# Side-chain preferences of a nanobody designed against a bacterial oligoketide cyclase

A surface that mixes charged and nonpolar groups poses a double problem: a binder must cover the oily patches while leaving the charges between them with suitable partners or access to water. The site studied here, on a bacterial oligoketide cyclase, was such a surface, with arginines, aspartates and hydrophobic side chains spread over several β-strands and the adjoining loops. All structures and outcomes below came from a structural model, so the effects are plausible predictions that no experiment has checked.

The target sequence, possibly a single domain of the protein, was: MKTIKRQIEINRPQEEVFDLTQDYAKRLDWDSYLAKAYLLGNANEADIGVDSFCQNRYGSVMISRYISFNRPHVAAVTMIKGPFILKRFSGAWNVKEIDKQRSKLTFTYHFELKGGVIGRLLLPIASHFFSSDMNKRLFAIKRHLESNIKRPF

The starting nanobody was: EVQLVESGGGLVQPGGSLRLSCAASGSISNVVYKAWYRQAPGKGRELVAGIGRSGYTNYADSVKGRFTISRDNAKNTLYLQMNSLRPEDTAVYYCAFDIFNRETLFLEKYWGQGTLVTVSS

Residues are numbered sequentially along each chain, not by an antibody scheme. Each mutant carried a single mutation in the nanobody and was compared with the running best, initially the starting design.

## CDR2 and the target loop

The first mutation was T57I, at a CDR2 threonine that formed a backbone-mediated hydrogen bond with target N42. The predicted effect was neutral, and the starting design was retained. The isoleucine made no steady contact with the target, which suggested that the original hydrogen bond contributed little at this stage.

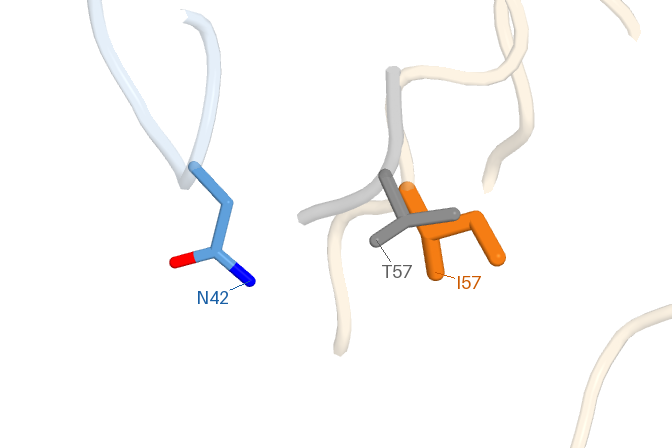
T57I beside target N42, with the old side chain in gray, the new one in orange and target residues in blue. Throughout, dashed lines are the polar contacts of just the one model drawn; only those that persist from model to model count as bonds in the text.

Y56K replaced the neighbouring tyrosine, which lay against target L40, G41, A43, G49, V50 and D51 and hydrogen-bonded to D51. This mutant ranked far lower and was discarded. The lysine only grazed target E45 and V50, and although binder Y33 gained contact with target G49, the backbone hydrogen bond between binder S54 and target I48 disappeared. A long, charged side chain that found no salt bridge, despite the acidic residues nearby, may have unsettled the seating of CDR2.

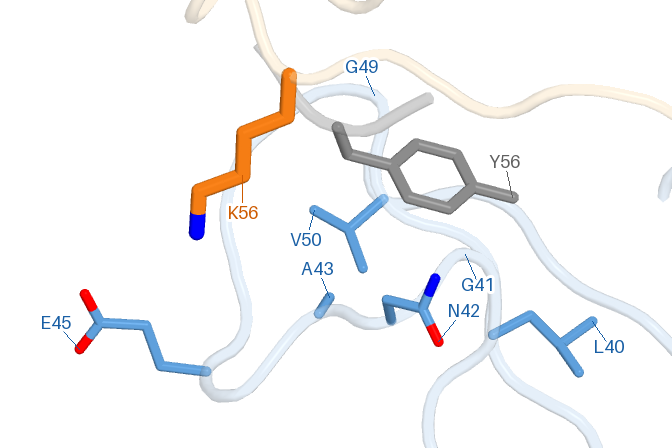
Y56K with target L40, G41, N42, A43, E45, G49 and V50.

## CDR3 and CDR1 on the target strands

In CDR3, F106 rested against target M1, R88, F89, S90 and H110, and F106Y added a hydroxyl to its ring. The mutation was expected to hurt and was not kept. The tyrosine preserved the strand contacts but lost M1. A hydroxyl is costly to shield from water unless it finds a partner, and no new hydrogen bond appeared to offset that likely cost.

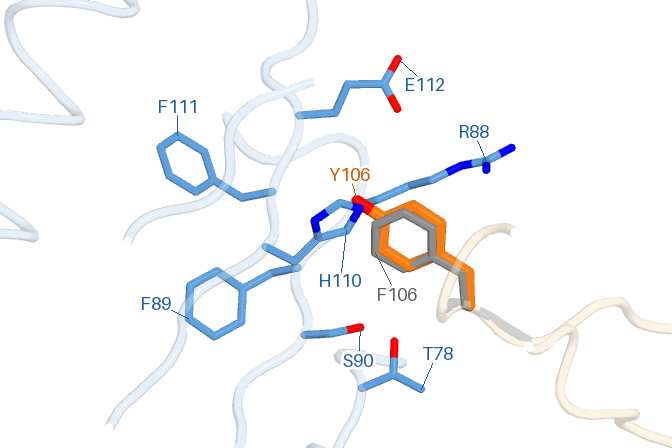
F106Y among target T78, R88, F89, S90, H110, F111 and E112.

Y33V shortened a CDR1 side chain that lay against target R65. Its predicted effect was strongly negative, so the tyrosine stayed. Valine still touched R65 and also reached target G49, but CDR2 lost both the S54 backbone bond to target I48 and the contact of Y56 with target D51. An aromatic face can pair favourably with the flat, cationic end of an arginine, and valine probably offered a poor substitute, with consequences for the adjacent loop.

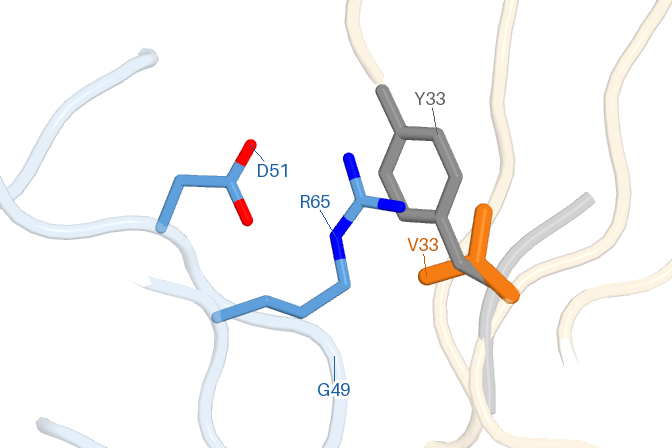
Y33V with target G49, D51 and R65.

Y33W placed a larger aromatic ring at the same position against target R65. The mutant ranked lower than the running best and was set aside. Tryptophan maintained the arginine contact, while binder Y56 lost touch with target G49. The loss was milder than with valine, consistent with a position that preferred an aromatic ring but accommodated the bulkier indole less well.

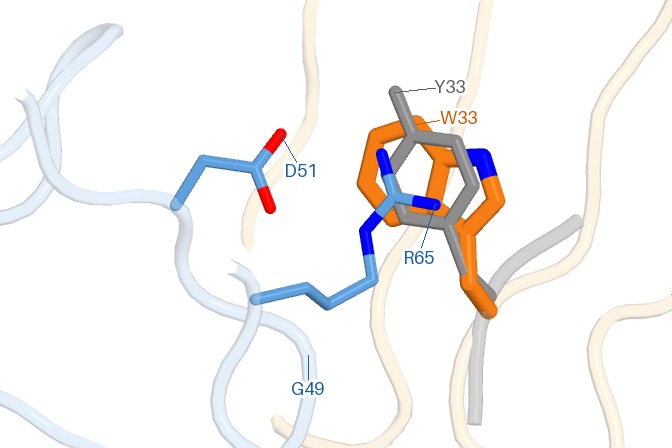
The Y33W mutation near target G49, D51 and R65.

Y33R exchanged the tyrosine facing target R65 for an arginine. It was expected to hurt severely and was not carried forward. The model could not place this mutant on the target with confidence, so no contacts could be assigned. Repulsion between the two arginines, added to the loss of the ring, was a plausible cause.

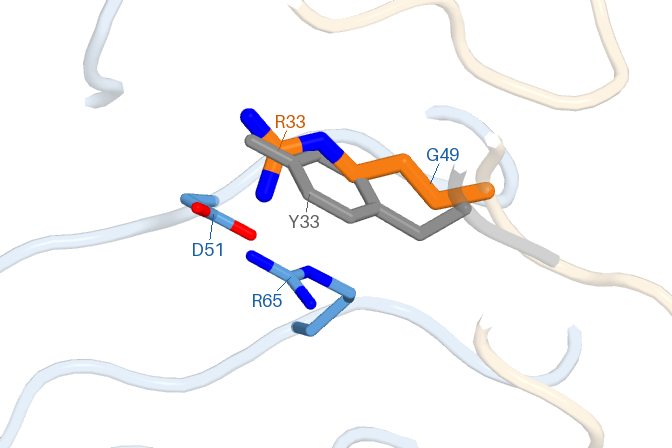
Y33R shown with target G49, D51 and R65.

L105F altered a CDR3 leucine that leaned on target H110 and made a backbone-mediated hydrogen bond with target S90. Here the predicted effect was positive, and the mutant became the running best. The phenylalanine kept the same partners, so the contacts alone did not explain the gain. Its flat ring may have met the histidine's imidazole more fully than a branched aliphatic chain could.

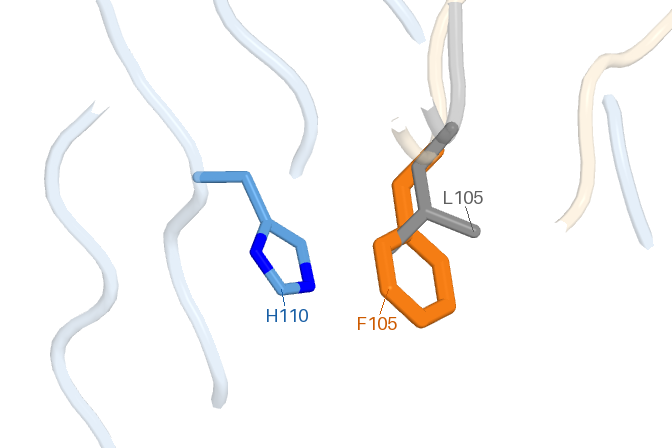
L105F next to target H110.

## Contacts around target G49

With F105 in place, Y56T was introduced at the CDR2 tyrosine, which in this background touched target L40, G41, A43, V50 and D51. The mutant ranked higher and took over as the running best. Threonine contacted only target A43, while binder Y33 gained contact with target G49. That gain was unlikely to be the whole explanation, since it had also accompanied Y56K. Together the two mutants suggested that the tyrosine's broad footprint was dispensable, and that a compact, neutral residue let CDR2 settle in a way that lysine did not.

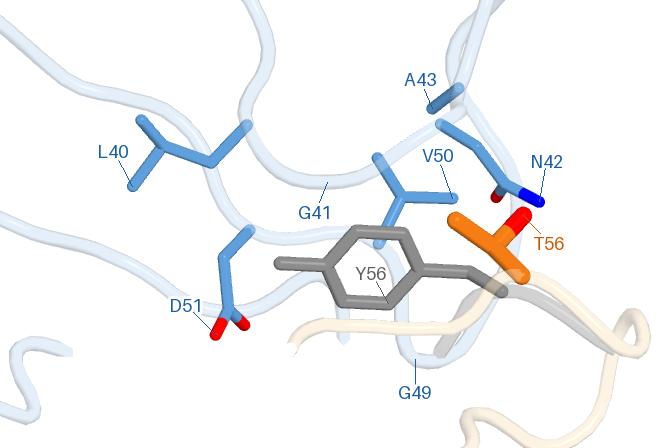
Y56T with target L40, G41, N42, A43, G49, V50 and D51.

Y33N substituted a small amide for the CDR1 tyrosine, which now lay against both target G49 and R65. The predicted effect was heavily negative, and the mutation was rejected. No reliable binding arrangement emerged. Because asparagine is uncharged, repulsion could not account for this result, and the loss of the ring was the likelier common factor with valine and arginine.

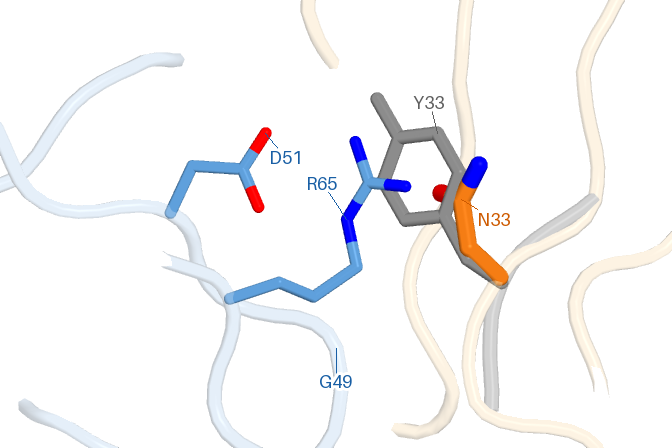
The Y33N mutant laid onto the earlier design's pose, with target G49, D51 and R65.

## The R88–H110 patch and the D47–I48 loop

F106M put a flexible thioether chain in place of the CDR3 ring that contacted target M1, R88, F89, S90 and H110. This mutant fell far below the running best and was dropped. Methionine retained only R88, and the interface rearranged. Binder F100 reached target T78, binder R102 hydrogen-bonded to target S68, and binder T104 made a backbone-mediated bond with R88. Meanwhile F105 lost its bond to S90, and in CDR1, V32 left target R65 and Y33 left target G49. The spread of these changes suggested that the phenyl ring had helped to position the whole nanobody.

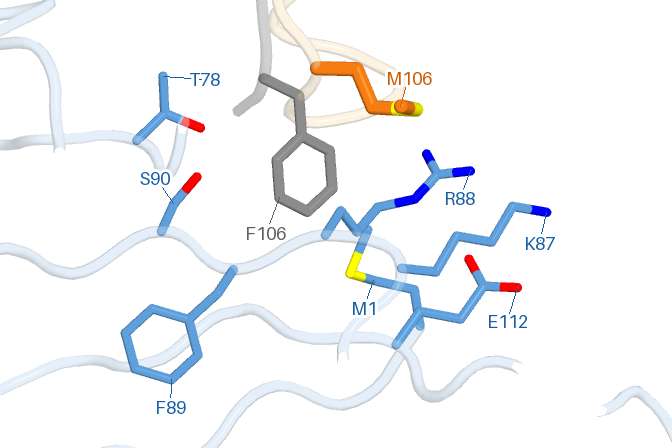
F106M among target M1, T78, K87, R88, F89, S90 and E112.

S54E changed a CDR2 serine that touched target D47 and shared a backbone-to-backbone hydrogen bond with target I48. It was expected to hurt and was not adopted. The glutamate still touched D47, bringing two negative charges together, and the bond to I48 was lost. Electrostatic repulsion was the simplest reading.

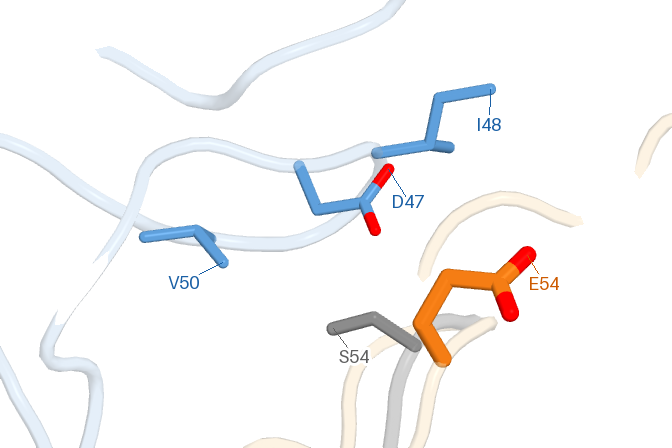
S54E with target D47, I48 and V50.

F106L gave the CDR3 position that spanned target M1, R88, F89, S90 and H110 a branched aliphatic side chain. The mutant ranked much lower, leaving the running best unchanged. Like methionine, leucine held only R88, and the same F105, V32 and Y33 interactions disappeared. New contacts of binder F100 and F105 with target T78, and of binder T104 with R88, evidently did not compensate. Hydrophobicity alone thus seemed insufficient at this position, where both aromatic residues had covered the strands more widely.

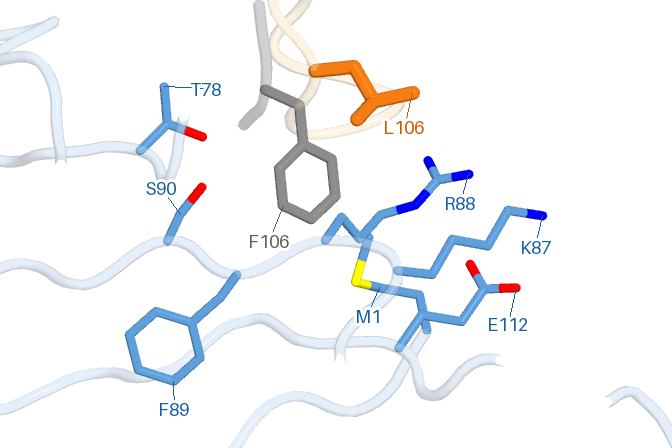
F106L among target M1, T78, K87, R88, F89, S90 and E112.

S54D introduced the shorter acidic residue at the serine adjoining target D47 and I48. Its predicted effect was strongly negative, and serine was kept. The backbone bond to I48 survived, but the aspartate sat against the like charge of D47. Charge was therefore the probable fault shared by both acidic mutants, and the shorter chain may have had less freedom to turn away.

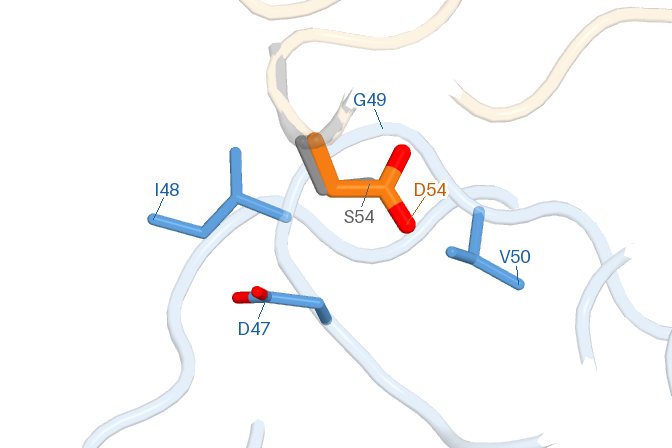
S54D with target D47, I48, G49 and V50.

## CDR2 beside the G49–D51 strand

G52Q added a side chain to a CDR2 glycine that made only glancing contact with target I48 and G49. The mutation was expected to hurt greatly and was discarded. The model found no dependable placement for the mutant, so the cause remained uncertain. Glutamine may have lacked room, or it may have disturbed a backbone conformation that depended on glycine.

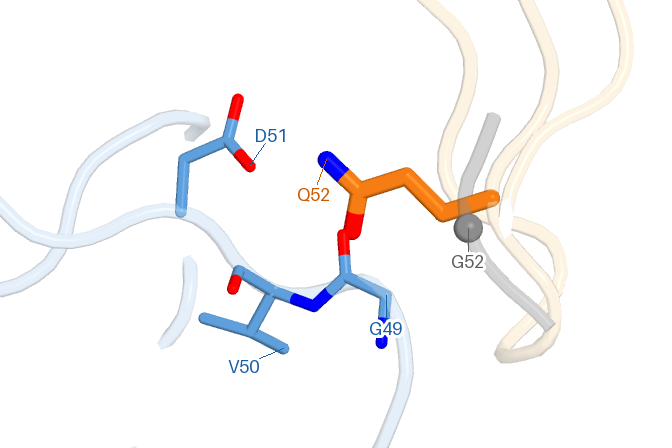
G52Q near target G49, V50 and D51.

N58Q lengthened, by a methylene group, a CDR2 asparagine that touched target G41. It was expected to help and became the running best. The glutamine lay against target D51 and hydrogen-bonded to it. The extra reach probably allowed the amide to serve a carboxylate that had lost its contact with binder position 56 when the tyrosine was replaced.

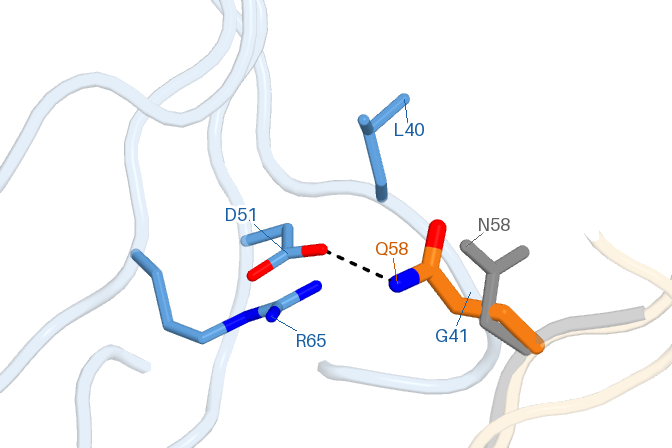
N58Q with target L40, G41, D51 and R65.

## The resulting design

The best design overall combined L105F, Y56T and N58Q. It ranked far higher than the starting nanobody, and its interface was predicted with confidence.

Its sequence was: EVQLVESGGGLVQPGGSLRLSCAASGSISNVVYKAWYRQAPGKGRELVAGIGRSGTTQYADSVKGRFTISRDNAKNTLYLQMNSLRPEDTAVYYCAFDIFNRETFFLEKYWGQGTLVTVSS

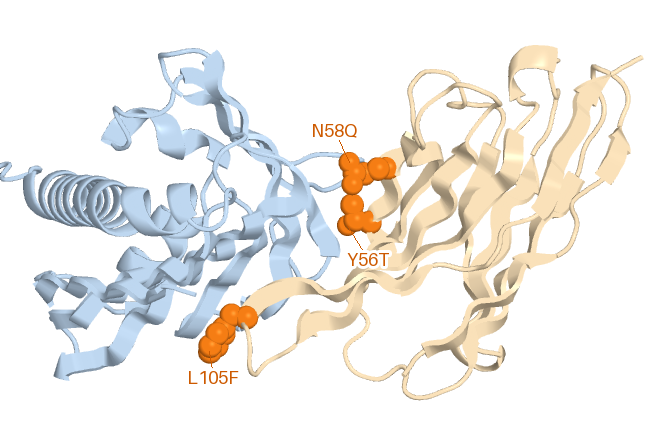
The whole final complex, with the target in pale blue, the binder in pale orange and the side chains that differ from the start as orange spheres.

## What the predictions favoured at this site

The modelled interface depended heavily on two aromatic binder residues. Position 106 favoured phenylalanine across target M1, R88, F89, S90 and H110, and position 33 favoured tyrosine against target G49 and R65. Other aromatics ranked lower at these positions, and every non-aromatic replacement ranked far lower. Beside target H110, position 105 preferred phenylalanine to leucine. Binder L107 and F100 covered target I67, and binder D98 formed a salt bridge with target R65, although none of these was varied, nor was binder K109 near the like charge of R65.

In CDR2, the predictions favoured small, neutral residues close to the target: glycine at 52, serine at 54 against D47 and I48, and threonine at 56 against N42 and A43. Position 58 favoured an amide long enough to hydrogen-bond to target D51, while position 57 tolerated isoleucine in the starting background. The choices to avoid were an acid at 54 beside target D47, lysine at 56, a side chain as large as glutamine at 52 and, above all, the removal of the ring at 33 or 106.